# Interface mutations in a minibinder against a DUF7793 protein

The target was a DUF7793 domain-containing protein from *Sorangium cellulosum*.

Target sequence: MNELGDERLRTRTGEFSFDKENRIIRFDLHEGAVQTLADAKENVAGLRRFSKGTPYAFLCDLTRCKATDLDARSYYGADEGRQAYLAMALVGARPIGRMIGNVFLAVYGNRDRPIRLFSDEREATRWLKGFAG

Starting binder sequence: LKMTVEEAIEKAKSLSDEEQIKFFKELLKEAKNGELDSNDFGKILAKGFGGDSEKFLKIAKEVFKDV

Co-folded model of the target and the binder:
């Protein structure tokens, strides 16, 4: 089929899948998930393994996520974590999560591999397609 | 907020850690109540530490710990 196929990869906090038509890797957080720093490291390592070492446009669906620790947010936005994706769209964050996300985007967001928040998955996909190879 | 975003950033830089925590917790309440634009709150918190990301993370942990 495609290079990534139809397989899925589960971590403690979510599940990776591949949107073949748009060439976007998805990570769907589990209901009630709280992401710690250890979870962020696991998920970045999971992304590298799932992508087989090639960075893709990455959509993270936060609709069901309860919280992400501040250390975890820092890790996702820092240089090491950022190399795992071409661009990251964060979709469906709750109001408080968007507020915290805006803070972290102000600190970490102005880089070659951008991060953006979206309320609408279709807008996120449209933006991410600009990075899809 | 009774000052400009830029004034709030400069004020934050002049505060002790305990004063910063109190200041940002009040701004967080205003942001949650809609009295302060959440983008403005984000700018103030992110820039209020003069680029010291370690201090930013330390204070942010206290500000958001009950959220």
């Amino acid at each position: 089929m495609n290079e990534l196929g139809d397989e899925r990869l589960r971590t403690r906090t979510g599940e990776f899948s591949f949107d073949k038509e748009n060439r976007i890797i998805r990570f769907d957080l589990h209901e009630g998930a709280v992401q710690t720093l250890a979870d962020a490291k696991e998920n970045v390592a999971g992304l590298r393994r799932f992508s087989k070492g090639t960075p893709y446009a990455f959509l993270c669906d936060l609709t069901r996520c309860k919280a992400t620790d501040l250390d975890a947010r820092s890790y996702y936005g820092a240089d090491e974590g950022r190399q795992a994706y071409l661009a990251m769209a964060l979709v469906g964050a709750r109001p408080i999560g968007r507020m915290i996300g805006n803070v972290f985007l102000a600190v970490y967001g102005n880089r070659d591999r951008p991060i953006r928040l979206f309320s609408d998955e279709r807008e996120a996909t449209r933006w991410l397609k600009g990075f899809a190879g | 907020l009774k000052m400009t975003v830029e004034e709030a950033i400069e004020k934050a830089k002049s505060l002790s850690d305990e004063e910063q925590i109190k200041f940002f917790k009040e701004l967080l309440k205003e942001a949650k109540n809609g009295e302060l634009d959440s983008n403005d709150f984000g700018k103030i918190l992110a820039k209020g530490f003069g680029g010291d990301s370690e201090k930013f993370l330390k204070i942010a942990k206290e500000v958001f710990k009950d959220v």

All structures and binding effects described here were inferred by computation, and none was measured.

## 1. A31K

The first candidate placed lysine at binder position 31 in helix 2, where alanine rested against the target's Met99. Predicted affinity fell relative to the starting design, which remained the incumbent. No reliable binding mode emerged, but a long, charged side chain probably suited this small nonpolar contact poorly.

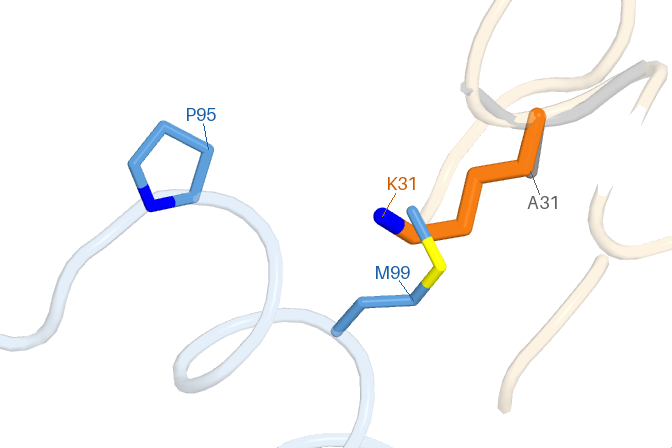
A31K laid onto the earlier design's pose, with the old side chain in gray, the new one in orange and target residues Pro95 and Met99 in blue. The close-ups each come from a single predicted structure, whose polar contacts are dashed; the description keeps to bonds found in a majority of the models.

## 2. F56N

Binder Phe56 in helix 4, which lay against target Val103, Phe104 and Val107, was changed to asparagine. The candidate was predicted to bind more weakly and was set aside. Its placement on the target was uncertain, although a small polar amide would be unlikely to cover this hydrophobic patch as the ring had.

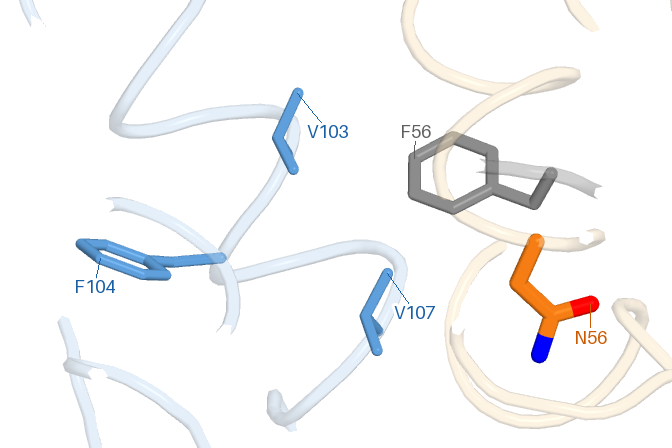
F56N with target residues Val103, Phe104 and Val107.

## 3. K32L

Leucine replaced binder Lys32, a helix 2 residue that only grazed target Met99. Predicted binding was improved, and the candidate became the incumbent. Leu32 settled against Met99, while binder Phe64 gained contact with target Leu70. A nonpolar side chain was probably a better neighbour for methionine because it could be buried without stripping water from a charge.

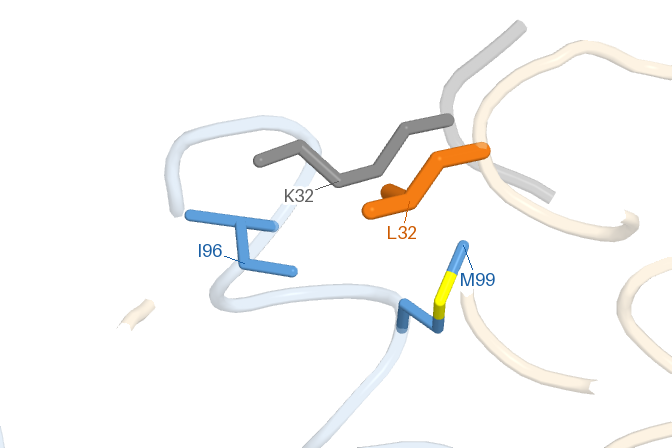
K32L with target residues Ile96 and Met99.

## 4. K61A

This mutation shortened binder Lys61 in helix 4, which leaned on target Leu70 and formed a salt bridge with target Asp71. Predicted affinity fell sharply, and lysine was kept. The complex could not be modelled with confidence. Alanine presumably lacked both the reach to cover Leu70 and the charge to complement Asp71, though these effects were not separated.

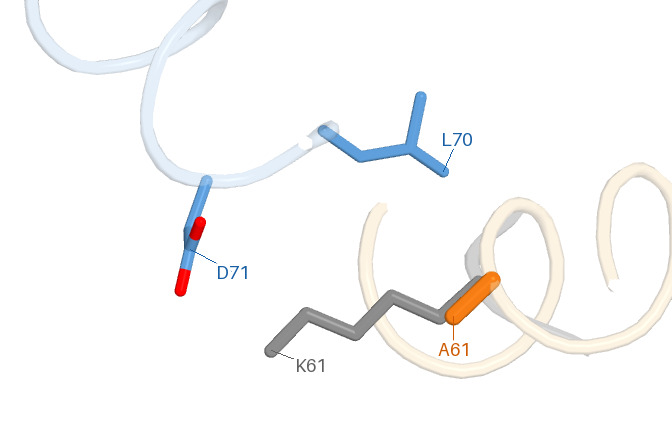
K61A with target residues Leu70 and Asp71.

## 5. L45I

Binder Leu45 in helix 3, in contact with target Val103, was exchanged for its isomer isoleucine. The mutation was expected to enhance affinity and was carried forward. Ile45 still met Val103, binder Ser38 gained a hydrogen bond to target Asn102, and binder Ala46 reached target Val107. In helix 4, Lys61 lost its salt bridge to target Asp71 and Phe64 left target Leu70. Branching nearer the backbone may have seated helix 3 well enough to outweigh those losses.

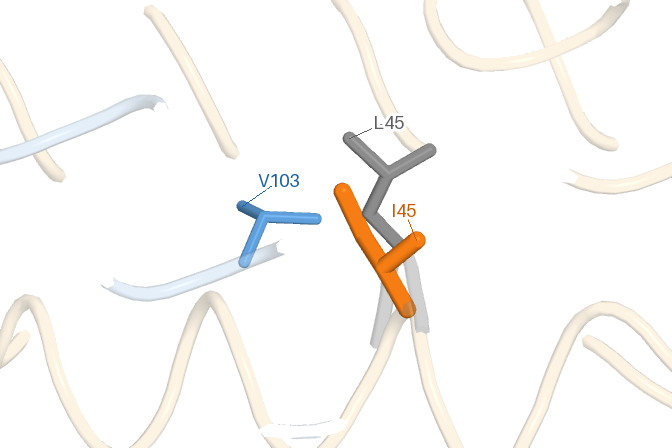
L45I with target residue Val103.

## 6. K43R+F64N

Two binder residues changed together: Lys43 in helix 3, which brushed target Ala106, and Phe64 in helix 4, which covered target Ile100 and Val103. Predicted binding was greatly reduced, and neither mutation was retained. No dependable pose was obtained. Removing an aromatic ring from a hydrophobic surface seemed a likelier cause than exchanging one positive residue for another, but neither change was tested alone.

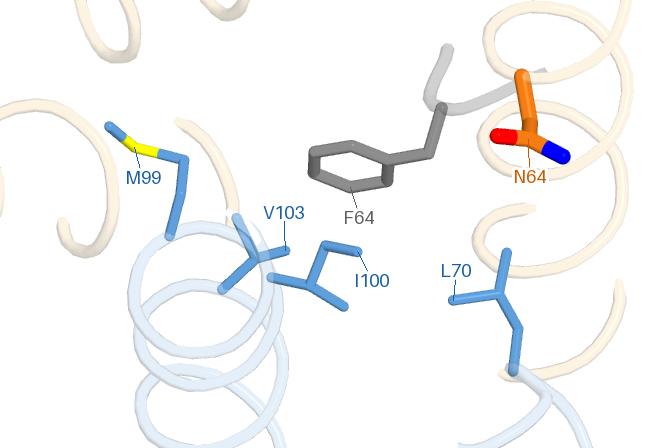
F64N laid onto the earlier design's pose, with target residues Leu70, Met99, Ile100 and Val103.

## 7. S53K

Lysine was introduced in helix 4 at binder Ser53, which made only marginal contact with target Tyr108. Predicted affinity rose, giving a new incumbent. Lys53 lay against Tyr108, and binder Leu57 gained contact with target Ser74. The lysine's methylene chain probably supplied a surface for the tyrosine while leaving the charged tip in water.

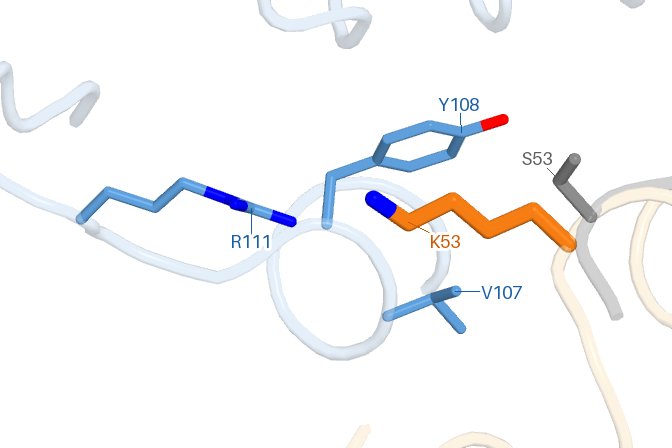
S53K with target residues Val107, Tyr108 and Arg111.

## 8. D17E+G42A

This candidate altered binder Asp17 in helix 2, which had no persistent target contact, and Gly42 in helix 3, which skimmed target Asn102, Val103 and Ala106. It was predicted to bind more tightly, and both mutations entered the incumbent. Glu17 likewise found no lasting partner, whereas Ala42 fitted against Asn102 and Val103. The added methyl group may have filled a gap and stabilised the helix, although the gain could not be assigned to either mutation alone.

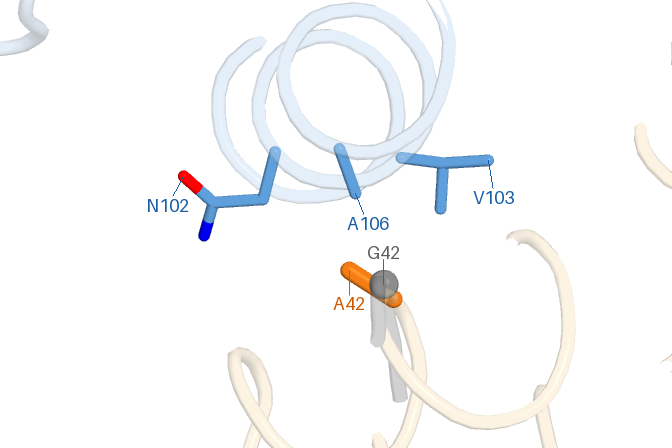
G42A with target residues Asn102, Val103 and Ala106.

## 9. F56R

Arginine replaced binder Phe56, whose contacts now spanned target Val103, Phe104, Val107 and Tyr108. Predicted affinity fell steeply, and the incumbent stood. Of those partners, Arg56 kept only Val107, also hydrogen bonding to its backbone. Binder Ala31, Ser38 and Phe41 lost contacts, and binder Lys53 came near the like-charged target Arg111. The new interactions apparently could not make up for the ring's broad hydrophobic coverage.

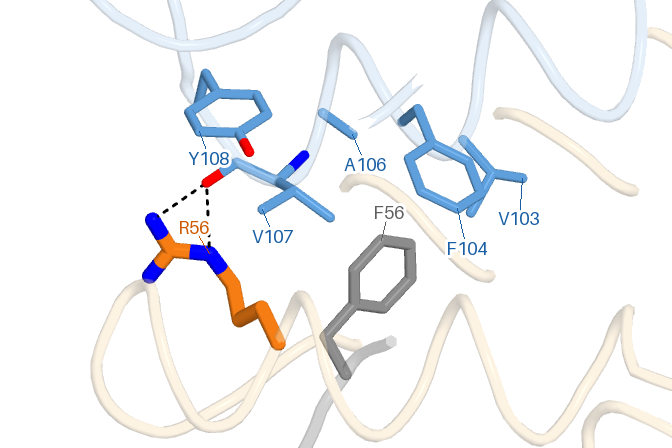
F56R with target residues Val103, Phe104, Ala106, Val107 and Tyr108.

## 10. K53I

Binder Lys53, the partner of target Tyr108, was changed to isoleucine. The candidate was predicted to bind much more weakly and was discarded. Ile53 scarcely reached target Val107 and Tyr108. Binder Phe56 also parted from Tyr108, Leu57 from target Leu70, and Ser38 lost its hydrogen bond. Hydrophobicity alone appeared insufficient here, perhaps because a shorter, branched chain could not follow the lysine's path.

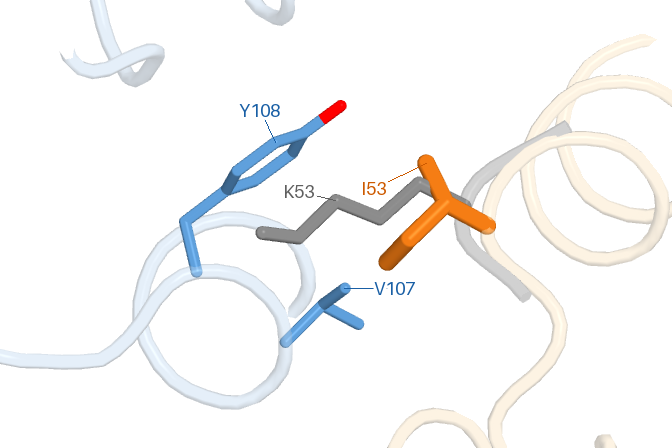
K53I with target residues Val107 and Tyr108.

## 11. N39D

Aspartate replaced binder Asn39 in helix 3, which had hydrogen bonded to target Asn102 in the starting design but by now touched it only lightly. Predicted binding was essentially unchanged, and asparagine stayed. Asp39 was just as peripheral, which may explain why the charge was tolerated. Elsewhere, binder Leu57 gained contact with target Asp71, and binder Ser38 left target Met99.

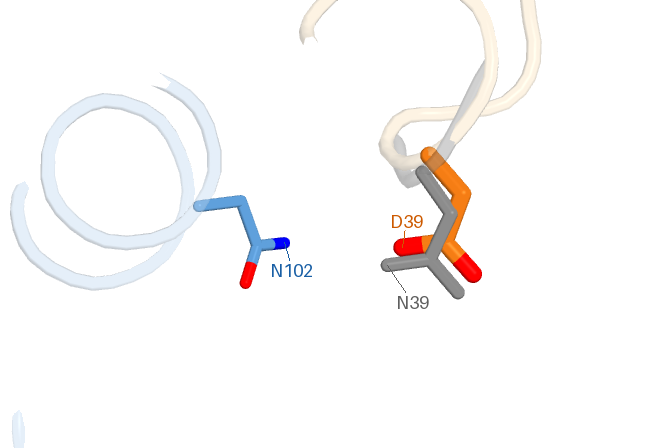
N39D with target residue Asn102.

## 12. K53A

Binder Lys53, still lying against target Tyr108, was cut back to alanine. This was expected to reduce affinity substantially and was not adopted. Ala53 hardly met the tyrosine, and despite new contacts elsewhere, the binder lost the Ser38 hydrogen bond and the Lys61 salt bridge, which the incumbent had regained. Together with serine and isoleucine, alanine suggested that position 53 needed length to engage Tyr108.

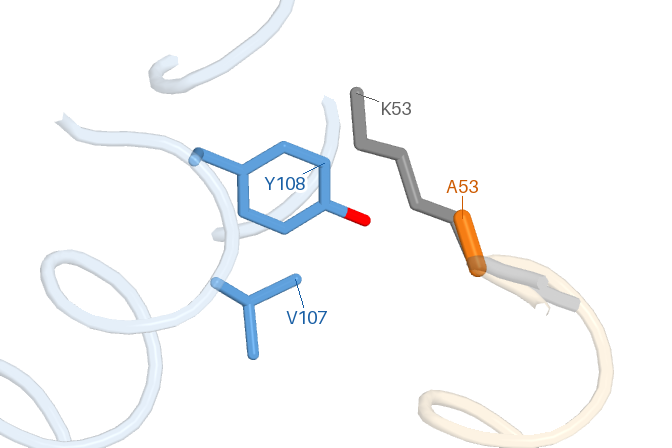
K53A with target residues Val107 and Tyr108.

## 13. L57Y

Tyrosine was substituted for binder Leu57 in helix 4, which contacted target Leu70 and Phe104. Predicted binding was reduced, so leucine remained. Tyr57 kept Leu70 but traded Phe104 for target Asp71, whose salt bridge with binder Lys61 disappeared. Binder Lys53 also approached target Arg111. The larger, more polar side chain probably fitted less well between the hydrophobic residues.

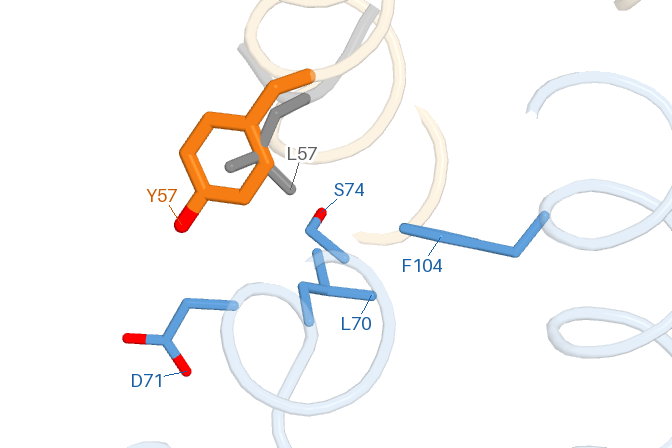
L57Y with target residues Leu70, Asp71, Ser74 and Phe104.

## 14. L32M

Binder Leu32, which in this incumbent only skirted target Ile96 and Met99, became methionine. Predicted affinity stayed about level, and the incumbent was kept. Met32 made fuller contact with Met99, while binder Ser38 withdrew from it. This edge position seemed to accept either nonpolar side chain.

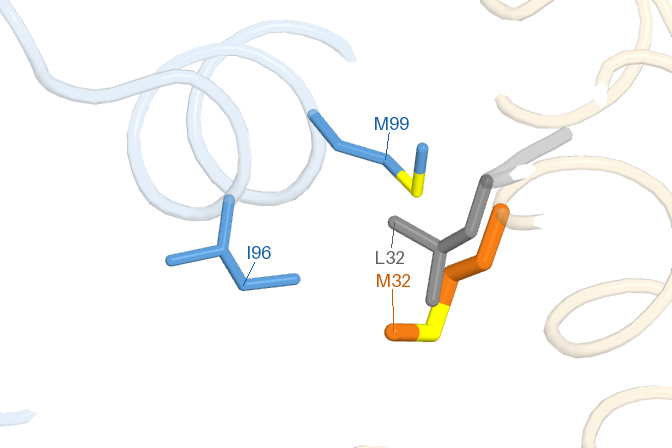
L32M with target residues Ile96 and Met99.

## 15. A60V

Binder Ala60 in helix 4, which sat against target Phe104, was enlarged to valine. The candidate was predicted to bind more weakly and went no further. Val60 contacted target Leu70 instead, and the binder's Ser38 hydrogen bond and Lys61 salt bridge were lost. The space beside Phe104 may have admitted little more than a methyl group, so that extra bulk shifted the interface.

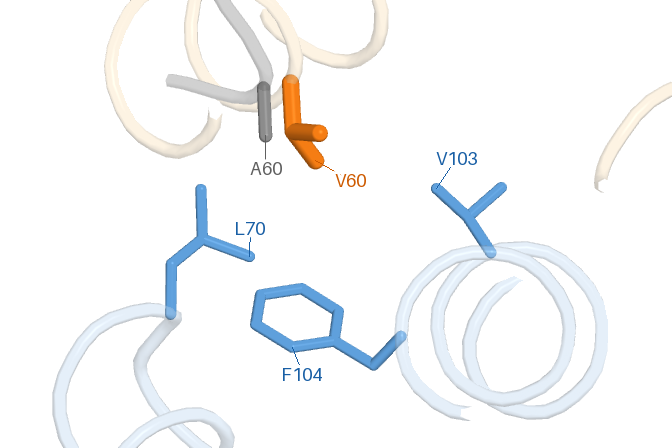
A60V with target residues Leu70, Val103 and Phe104.

## 16. F41V

Valine took the place of binder Phe41 in helix 3, whose ring bridged target Met99 and Val103. Predicted affinity fell, and phenylalanine was retained. Val41 reached only Met99. Around that methionine, binder Leu28 gained contact while Ala31 and Ser38 lost it. Valine was probably too short to span successive turns of the target helix.

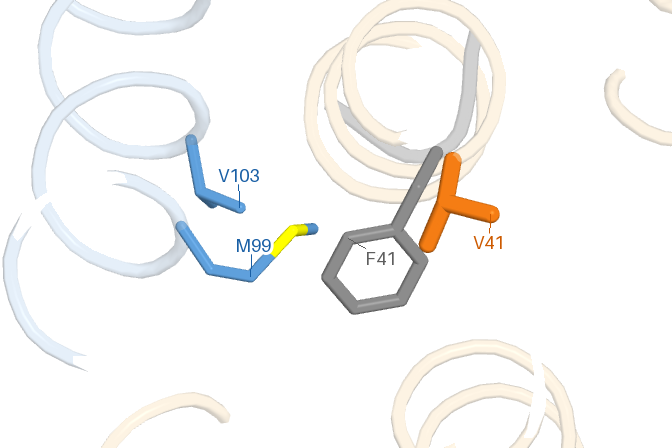
F41V with target residues Met99 and Val103.

## 17. F56Y

This mutation added a hydroxyl group to binder Phe56, amid target Val103, Phe104, Val107 and Tyr108. Predicted binding was severely reduced, leaving the incumbent in place. No trustworthy pose was available to explain the loss. One possibility was that the hydroxyl found neither room nor a hydrogen-bonding partner in a site suited to an entirely nonpolar ring.

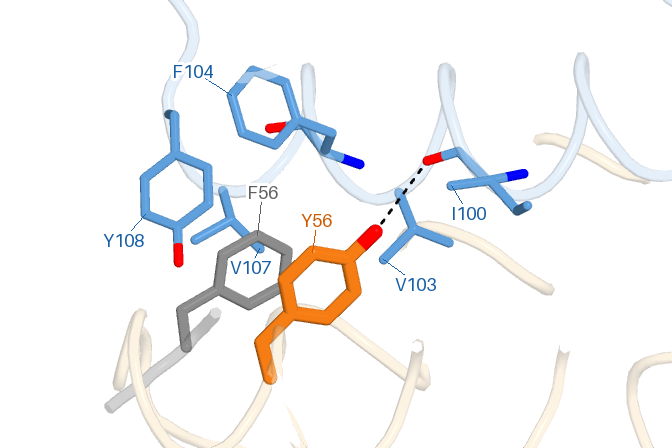
F56Y with target residues Ile100, Val103, Phe104, Val107 and Tyr108.

## 18. S38E+L57H

Binder Ser38 in helix 3, which touched target Met99 and hydrogen bonded to Asn102, was mutated along with binder Leu57, the partner of target Leu70 and Phe104. The pair was expected to reduce affinity and was not kept. Glu38 retained Met99 and exchanged the hydrogen bond for a salt bridge to target Arg98. His57 gave up leucine's contacts and hydrogen bonded to target Ser74 and Tyr108. Polar interactions compete with water and may not have repaid the lost packing, though each mutation's share was unresolved.

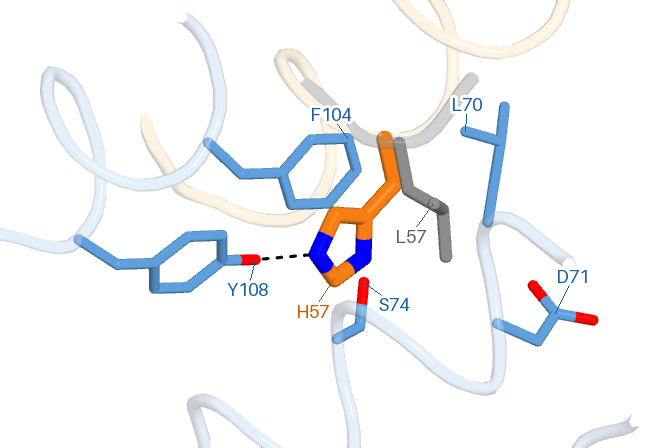
L57H with target residues Leu70, Asp71, Ser74, Phe104 and Tyr108.

## 19. F56G

Glycine removed the side chain of binder Phe56 from its site among target Val103, Phe104, Val107 and Tyr108. Predicted affinity fell markedly, and the incumbent was unchanged. Gly56 made only glancing contact with Val107, while binder Leu57 left target Leu70 and met Tyr108. The hydrophobic patch was probably left poorly covered, and glycine may also have weakened helix 4.

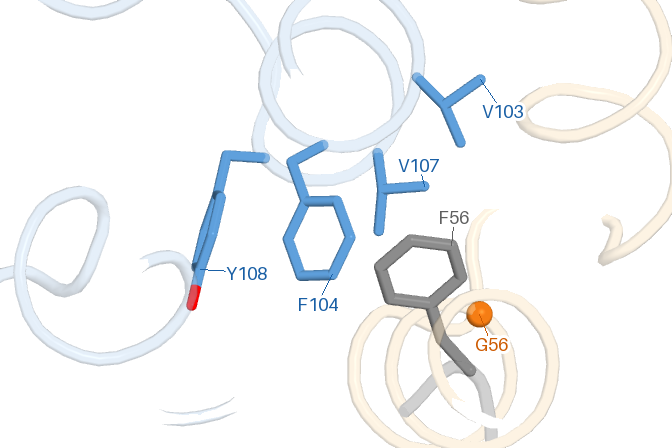
F56G with target residues Val103, Phe104, Val107 and Tyr108.

## The final design and the target's preferences

The best design was candidate 8, which carried D17E+K32L+G42A+L45I+S53K. It was predicted to bind much more tightly than the starting design, and its interface was modelled with confidence.

Final sequence: LKMTVEEAIEKAKSLSEEEQIKFFKELLKEALNGELDSNDFAKIIAKGFGGDKEKFLKIAKEVFKDV

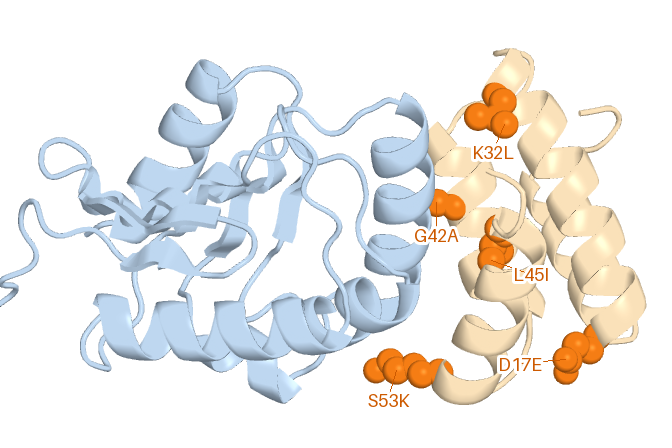
The final complex, with the target in pale blue, the binder in pale orange and side chains that differ from the start as orange spheres.

The predictions favored a largely nonpolar binder face, built on helices 3 and 4, over the target's helical surface from Ile96 to Tyr108 and the adjacent Leu70. At its centre, binder position 56 called for phenylalanine, which outperformed asparagine, arginine, glycine and even tyrosine. Around it, the favored arrangement placed binder Phe41 over target Met99 and Val103, Ile45 on target Val103, and Leu57 between target Leu70 and Phe104. Binder Phe64 on target Ile100 and Val103 probably mattered too, although it was changed only as part of a pair.

Where the helices approached the target closely, the models preferred alanine, at binder position 60 and, less certainly, at 42. Towards the edges they preferred long lysines, at 53 against target Tyr108 and at 61 beside target Leu70 and Asp71. Binder position 32 accepted leucine or methionine, and 39 accepted asparagine or aspartate. The predictions argued against putting charged or polar groups into the hydrophobic contacts, shortening the aromatic residues or the lysines at 53 and 61, and enlarging binder Ala31 or Ala60.